# Mutational analysis of a nanobody designed against a PTS system IIA component

## The starting design and its footprint

The starting design is a 119-residue nanobody (VHH) modelled against a Glc-family PTS system IIA component from Bacillota, whose sequence here may represent a single domain.

Starting design: QVKLQESGGGLVQPGESLTLSCAVSVRLSGLRSLGWYRQAPGKQREMVASILVTGNTNYLDSVKGRFTVSRDNTKNTVKLQMNSLKPEDTAIYYCNAFKLVDFDPKQYWGQGTQVTVSS

Target: MLKIFKRTKEDEVYSPVAGTCIKIEDVKDQMFANKLLGDGIAILPSKETIYAPIDGQLIMLANTKHAFGIKNKRGLEILVHVGLDSVKLKGKGFTVYKELHEHVRKGEAILSFDQALFEQEQIDMTVLIIITSKSVITHKTYGQVSSAHNIMKIAL

Modelled complex:
Amino acid sequence: MLKIFKRTKEDEVYSPVAGTCIKIEDVKDQMFANKLLGDGIAILPSKETIYAPIDGQLIMLANTKHAFGIKNKRGLEILVHVGLDSVKLKGKGFTVYKELHEHVRKGEAILSFDQALFEQEQIDMTVLIIITSKSVITHKTYGQVSSAHNIMKIAL
Amino acid sequence: QVKLQESGGGLVQPGESLTLSCAVSVRLSGLRSLGWYRQAPGKQREMVASILVTGNTNYLDSVKGRFTVSRDNTKNTVKLQMNSLKPEDTAIYYCNAFKLVDFDPKQYWGQGTQVTVSS
């Protein structure tokens, strides 16, 4: 009986990068920490490659290559934003492996960033994973994760 | 170029209510978030409440349960219902709009409206 009220169809969101998951409220940029773009999670990356966190279509890809949006068949939309204030690099240090509107599977490489350049330019490397569609985040996972680790469950 | 104009501020007694309103010059659906910030004398400006285009809301902990943010997409307005006001709520309240253009945030601010809760 309890299971009937609890069990709805949920989407699973996987970490786009290996590292340490932290609360979005702890991000040192108030726009993200105040959830002005949406609720989500942040990752302090230990690797340079950013993978698709869900199956879906790339619906947005920043001209400066620091962010992308992906939407699945159920209408879940996720923004992945690499670095704080990384738009100022104007694409320097990023390599993009996919094209806008391309369909991808979770775990496919989307882009990579040059950690040495980020350190040189004093760019905070924090990666934001933000739910931008109407949804409820029912579970968040914090701590050490790999790129294949489930980090959020979303009820639509 | 989003223009914001607040109204509804004033002087009230502790425990009373006020409703702030903000007229927005563009359709609300084109904005990522709308909300209210406040600044008390000698303090930094702080976010009080926000409402996203999705309908999700966020509140400063000290006002949660007392304040309610809402929007009217037909009238292009955002409102802050403030109940159970306390002297600590005394501040200038600013309407804020947040638009995301190619992942680059743009913020717009109103002129502010004074709320004073006498003690």
């Amino acid at each position: 009986m309890l299971k009937i009220f609890k069990r709805t169809k949920e989407d699973e969101v996987y970490s786009p990068v290996a590292g340490t998951c932290i609360k979005i409220e702890d991000v040192k940029d108030q726009m993200f920490a105040n959830k002005l773009l949406g609720d989500g999670i942040a990752i302090l990356p230990s690797k340079e490659t950013i993978y698709a966190p869900i199956d879906g279509q790339l619906i947005m890809l920043a001209n400066t290559k620091h962010a992308f949006g992906i939407k699945n068949k159920r209408g879940l939309e996720i923004l992945v934003h690499v670095g704080l204030d990384s738009v100022k690099l104007k694409g320097k240090g990023f390599t993009v492996y996919k094209e806008l509107h391309e369909h991808v599977r979770k775990g496919e490489a989307i882009l990579s960033f040059d950690q040495a350049l980020f350190e040189q330019e004093q760019i905070d490397m924090t990666v934001l994973i933000i739910i931008t569609s109407k949804s409820v985040i029912t579970h968040k996972t914090y701590g050490q994760v790999s790129s294949a680790h489930n980090i959020m469950k979303i009820a639509l | 170029q989003v223009k914001l104009q607040e109204s509804g501020g004033g002087l009230v007694q502790p425990g009373e209510s006020l409703t702030l309103s903000c007229a927005v010059s563009v359709r609300l659906s084109g904005l990522r978030s709308l909300g209210w910030y406040r600044q008390a004398p000698g303090k930094q400006r702080e976010m009080v409440a926000s409402i996203l285009v999705t309908g999700n809301t966020n509140y400063l902990d000290s006002v949660k349960g007392r304040f309610t943010v809402s929007r009217d997409n037909t009238k292009n307005t955002v409102k802050l219902q403030m109940n159970s006001l306390k002297p600590e709520d005394t501040a200038i309240y600013y309407c804020n709009a947040f638009k995301l253009v190619d992942f680059d945030p743009k913020q717009y601010w109103g002129q502010g409206t004074q709320v004073t809760v006498s003690s």

All structures, and each mutation's effect on binding, are computed rather than measured. Numbering runs sequentially along each chain and follows no antibody scheme.

The nanobody covers a largely hydrophobic surface. In CDR3, Phe98, Leu100 and Pro105 share a patch formed by target Met31, Leu36 and Leu37, while Phe103 lies among target Met60, Leu61, Ala62, Ala67 and Leu79. Arg32 of CDR1 hydrogen-bonds to the backbone of target Leu37 and Thr132. CDR2 meets target Lys35, Leu36, Ser133 and Lys134, and framework Met47 rests on target Asn34.

Each mutant changes one binder residue in the best design so far, initially the starting design.

## The hydrophobic surface and its polar rim

Mutating Phe103 to Met in CDR3 leaves computed binding about the same. Methionine keeps the ring's contacts with target Met60, Ala62, Ala67 and Leu79 and trades Leu61 for Phe68, suggesting that a flexible hydrophobic chain can also serve here. Phe103 is retained.

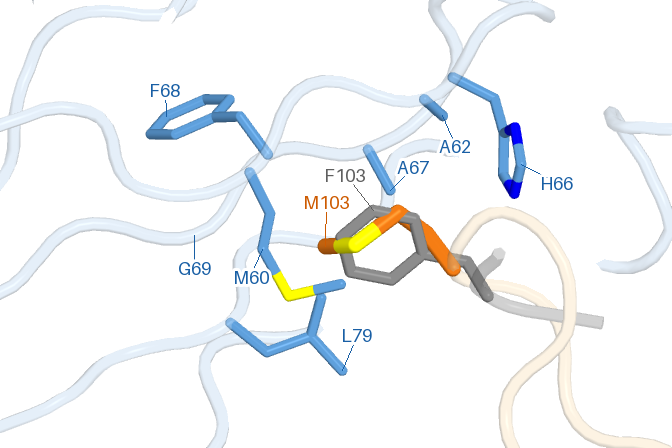
Phe103 to Met is shown with the old side chain in gray, the new one in orange and target residues, including Met60, Ala67, Phe68 and Leu79, in blue. The close-ups each come from a single predicted structure, whose polar contacts are dashed; only those that persist from model to model count as bonds in the text.

Asn58 to Ala, in CDR2, is predicted to impair binding. Asparagine lies against target Lys35, whereas the mutant cannot be placed reliably on the target. Shortening the side chain may remove support at the rim.

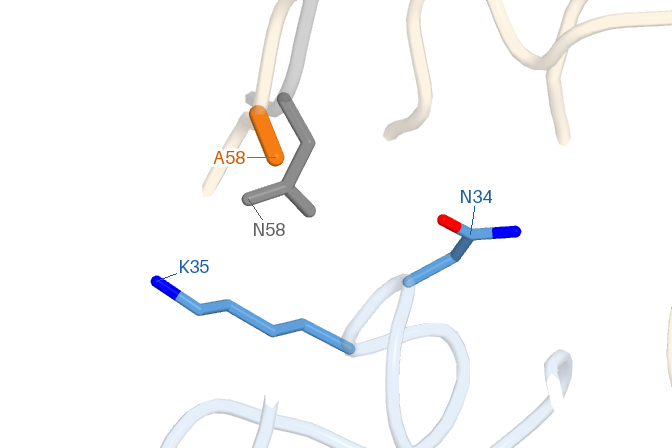
Asn58 to Ala is shown beside target Asn34 and Lys35.

With Ser33 to Asp in CDR1, computed binding goes down sharply. Serine only grazes target Leu36, and the mutant has no dependable binding geometry. A plausible cause is the cost of burying a carboxylate beside a hydrophobic residue.

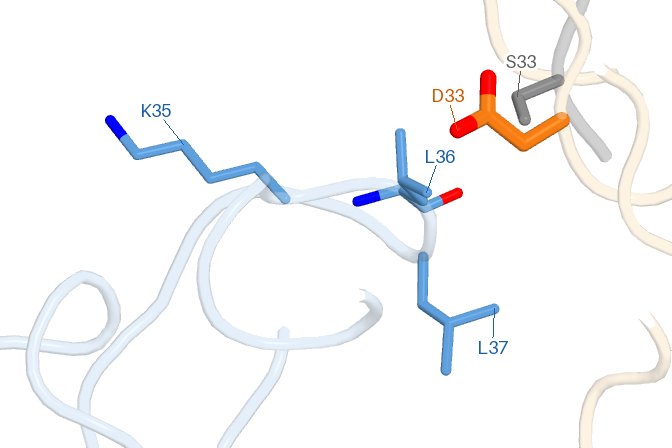
Ser33 to Asp is shown with target Lys35, Leu36 and Leu37.

Thr54 to Arg, in CDR2, is predicted to destabilize the complex severely. Threonine sits against target Ser133 and Lys134; with arginine, the nanobody's placement becomes uncertain. The long cationic side chain may be crowded there or repelled by the lysine.

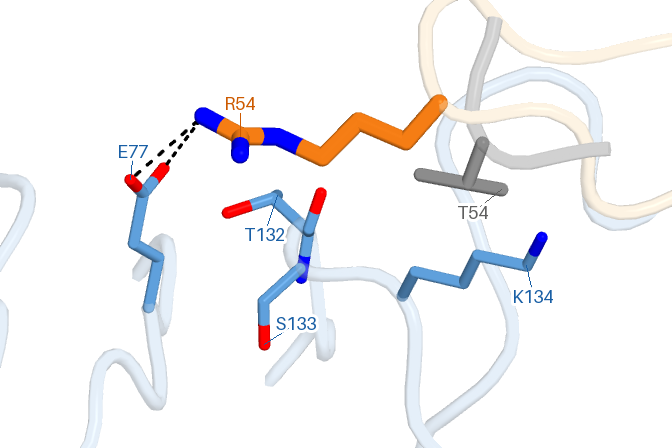
Thr54 to Arg is shown near target Glu77, Thr132, Ser133 and Lys134.

On mutation of Pro105 to Ser in CDR3, the modelled interface improves. Serine keeps little of proline's contact with target Met31, but binder Asn56 gains a hydrogen bond to the backbone of target Ser133, and binder Phe103 and Gln107 reach target His66 and Leu36, respectively. Binder Arg32 and Leu52 lose some packing. Releasing proline's backbone constraint may let the loop settle differently. Ser105 is carried forward.

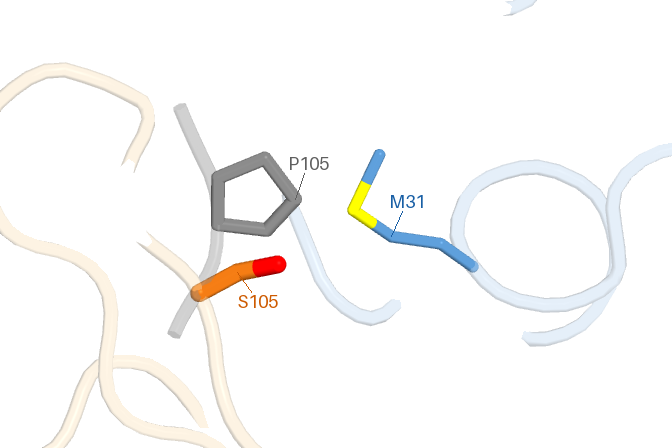
Pro105 to Ser is shown next to target Met31.

## CDR1, CDR2 and the target backbone

Asn56 to Phe, in CDR2, is computed to be unfavorable. Asparagine hydrogen-bonds to the backbone of target Ser133 and Ser135, while the ring instead leans on target Lys35 and Asp39. Nonpolar contact with charged residues is probably poor compensation for those bonds.

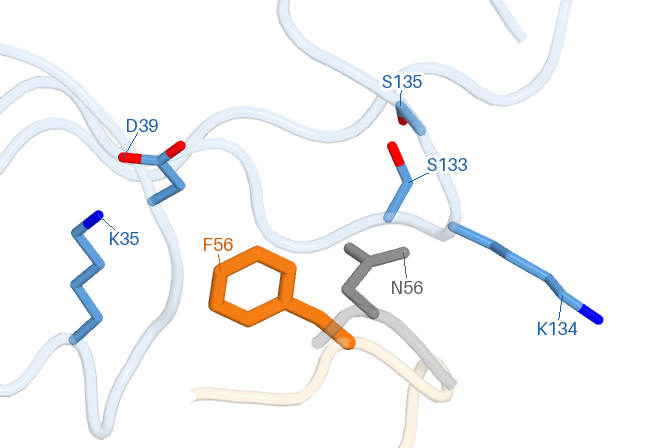
Asn56 to Phe is shown with target Lys35, Asp39, Ser133 and Ser135.

Changing Arg32 to Pro in CDR1 is predicted to impair binding greatly. In the best design so far, arginine lies along target Leu37 and hydrogen-bonds to its backbone; the mutant yields no trustworthy arrangement of the complex. Proline cannot donate that bond and may also distort the loop.

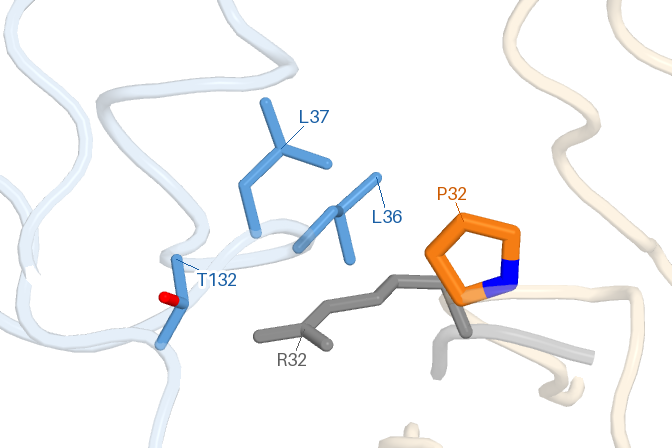
Arg32 to Pro is shown with target Leu36, Leu37 and Thr132.

Gly30 to Ser, also in CDR1, is computed to be neutral. Neither residue touches the target consistently, which may explain the tolerance. Gly30 stays.

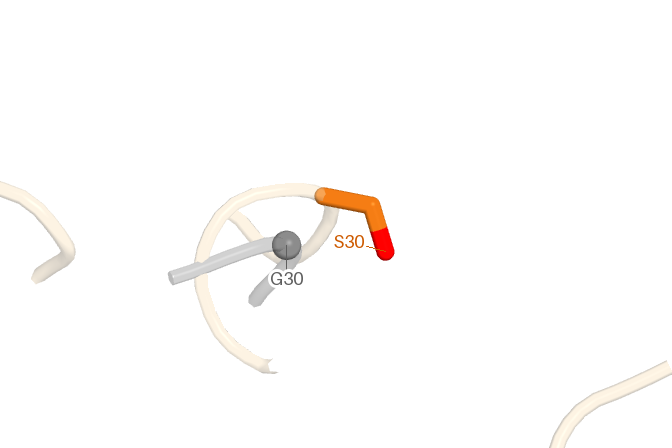
Gly30 to Ser is shown with no target residue close enough to draw.

At the next CDR1 position, Leu31 to Phe is predicted to stabilize the complex. Neither side chain makes lasting contact with the target. Elsewhere, binder Asn56 loses its bond to target Ser133, and binder Gln107 leaves target Leu36, so the contacts do not explain the gain. Phe31 joins Ser105 in the best design so far.

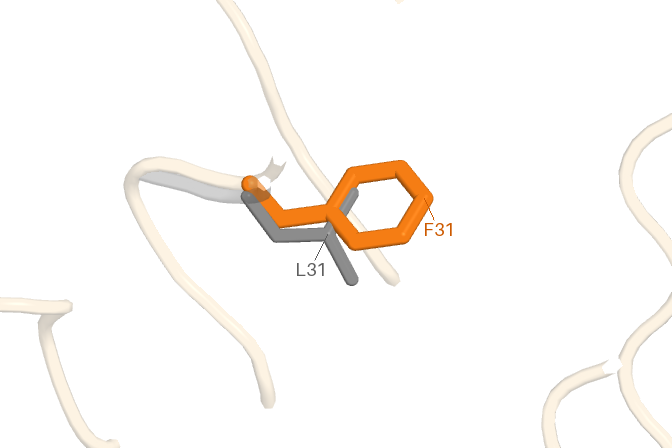
Leu31 to Phe is shown without target residues, as none lies near enough.

## Contacts around target Leu36 and Leu37

With Phe98 to Val in CDR3, the modelled interface deteriorates. The ring spans target Met31, Leu36 and Leu37, whereas valine merely brushes Leu36. The short, branched side chain appears unable to cover this patch.

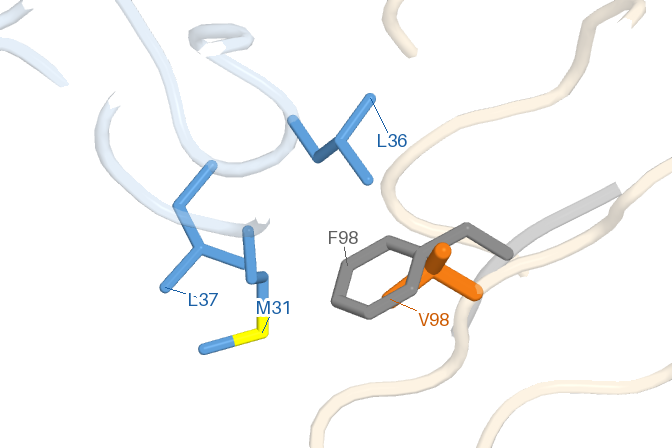
Phe98 to Val is shown against target Met31, Leu36 and Leu37.

Phe98 to Leu leaves predicted binding essentially unchanged. Leucine gives up target Leu37 but still reaches Met31 and Leu36. The shifts elsewhere, including a hydrogen bond from binder Asp102 to target Asn63, match those of the valine mutant, so leucine's longer reach probably accounts for the difference between them. Phe98 is kept.

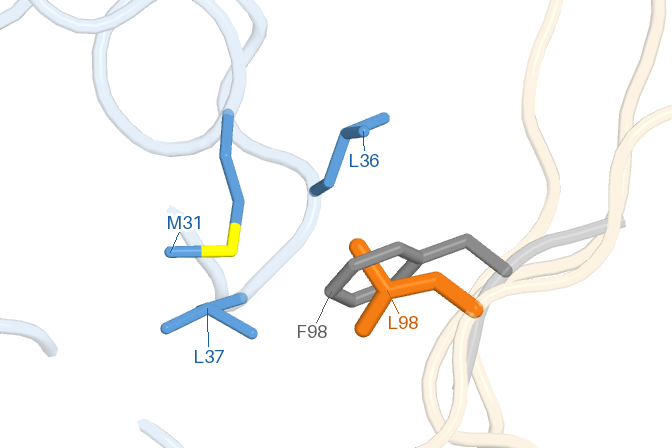
Phe98 to Leu is shown against target Met31, Leu36 and Leu37.

Arg32 to Lys, in CDR1, is computed to be highly unfavorable. Arginine rests on target Leu37 and Thr132 and hydrogen-bonds to the backbone of both, while lysine only skims target Leu36. Positive charge alone seems insufficient, and the flat guanidinium group, with its several donors, is probably what bridges the two target loops.

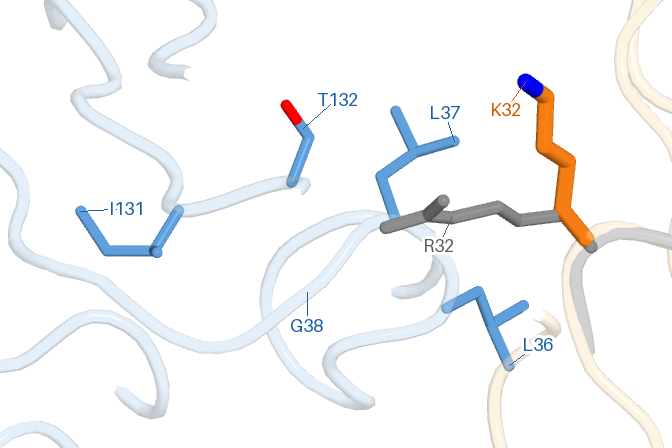
Arg32 to Lys is shown with target Leu36, Leu37, Gly38, Ile131 and Thr132.

With Leu100 to Tyr in CDR3, computed binding goes up. Leucine contacts only target Leu37, and tyrosine adds target Met31 and Leu79. Binder Asn56 also gains a bond to the backbone of target Ser135. The larger ring likely links the patches beneath binder Phe98 and Phe103. Tyr100 is carried forward with Phe31 and Ser105.

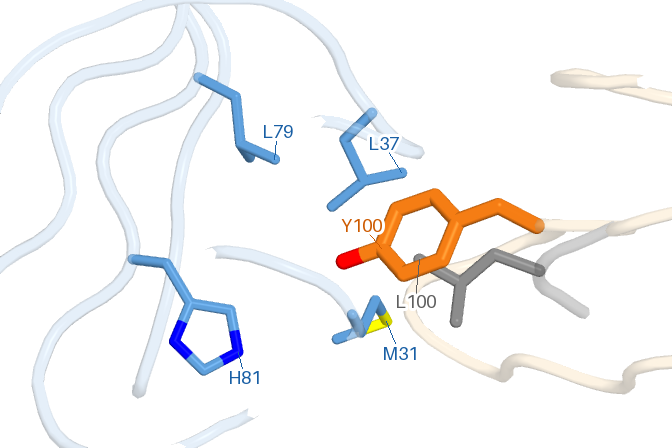
Leu100 to Tyr is shown among target Met31, Leu37, Leu79 and His81.

## The target loops facing CDR1 and CDR2

Thr54 to Glu, in CDR2, has no clear effect on computed binding. Glutamate preserves contact with target Ser133 and Lys134 and adds Thr132, although binder Arg32 loses its bond to that threonine. Tolerance of glutamate suggests that arginine's charge or greater bulk caused the earlier penalty here. Thr54 remains.

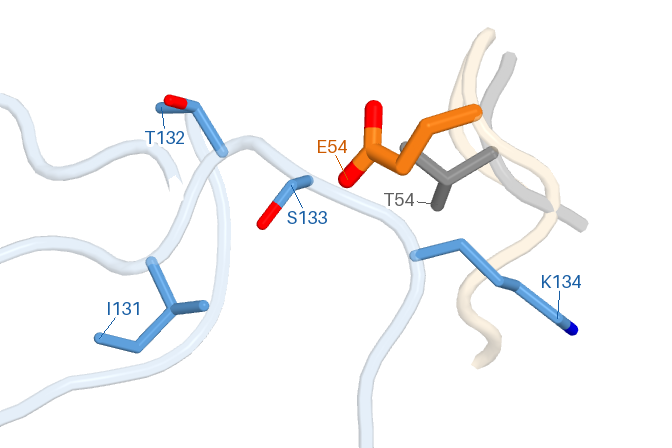
Thr54 to Glu is shown beside target Ile131, Thr132, Ser133 and Lys134.

Arg32 to Ile, in CDR1, is predicted to destabilize the complex. The backbone bonds to target Leu37 and Thr132 disappear, leaving only marginal contact with target Leu36 and Leu37. As with proline and lysine, losing arginine's hydrogen bonding is the likely cause.

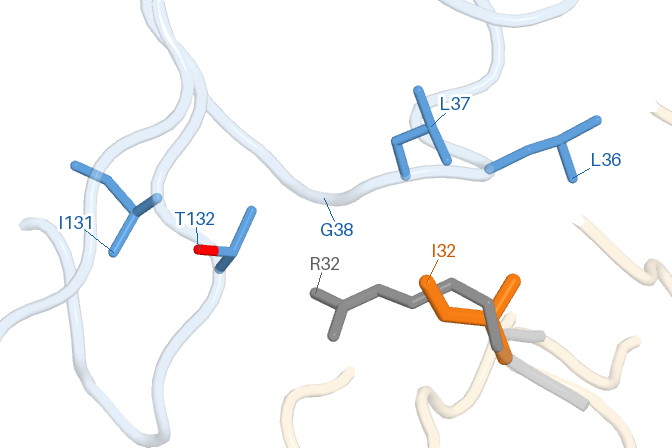
Arg32 to Ile is shown with target Leu36, Leu37, Gly38, Ile131 and Thr132.

On mutation of Leu52 to Phe in CDR2, the modelled interface deteriorates greatly. Leucine lightly touches the target loop from Lys35 to Gly38, whereas phenylalanine presses on Leu36, Leu37 and Gly38. Binder Ser33 and Asn56 gain bonds to the target backbone, but binder Arg32 loses its bond to target Thr132, and Ser33 its packing against target Leu36. The ring may crowd the site and displace its neighbours.

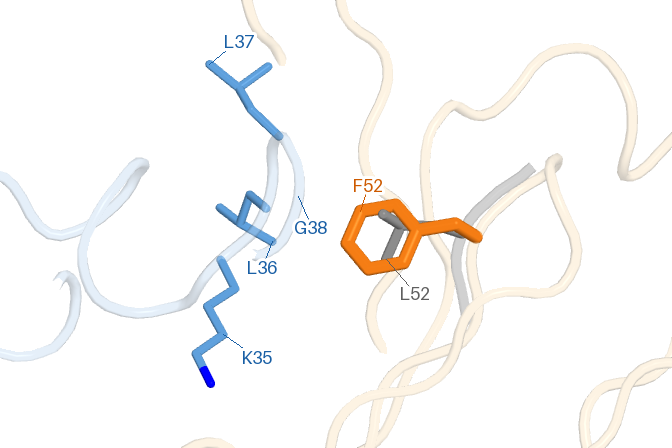
Leu52 to Phe is shown along target Lys35, Leu36, Leu37 and Gly38.

## The complete interface

The best design overall combines Leu31 to Phe, Leu100 to Tyr and Pro105 to Ser. It is predicted to bind far better than the starting design, and its interface is modelled with confidence.

Final design: QVKLQESGGGLVQPGESLTLSCAVSVRLSGFRSLGWYRQAPGKQREMVASILVTGNTNYLDSVKGRFTVSRDNTKNTVKLQMNSLKPEDTAIYYCNAFKYVDFDSKQYWGQGTQVTVSS

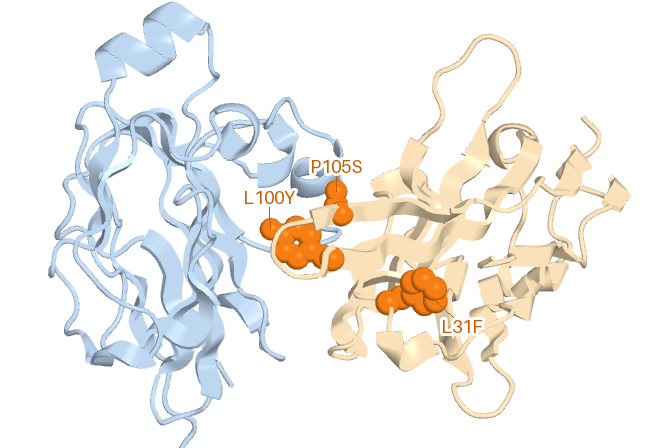
The whole final complex is shown with the target in pale blue, the binder in pale orange and the side chains that differ from the start as orange spheres.

The predictions favor a binder that covers the target's hydrophobic surface with large CDR3 side chains. Binder position 98 accepts Phe or Leu over target Met31 and Leu36, position 100 prefers Tyr to Leu, and position 103 accepts Phe or Met near target Met60, Ala67 and Leu79. Binder Phe31 and Ser105 are also favored, apparently through indirect effects.

Beside that surface, the models favor hydrogen bonds to the target backbone, above all from binder Arg32 to target Leu37 and Thr132, and also from binder Asn56 to target Ser135. At the rim, they support Asn at binder position 58 and Thr or Glu at 54.

The binder changes predicted to be most costly are Pro or Lys at 32, Asp at 33, Phe at 52 and Arg at 54. The predictions also argue against Ile at 32, Phe at 56, Ala at 58 and Val at 98.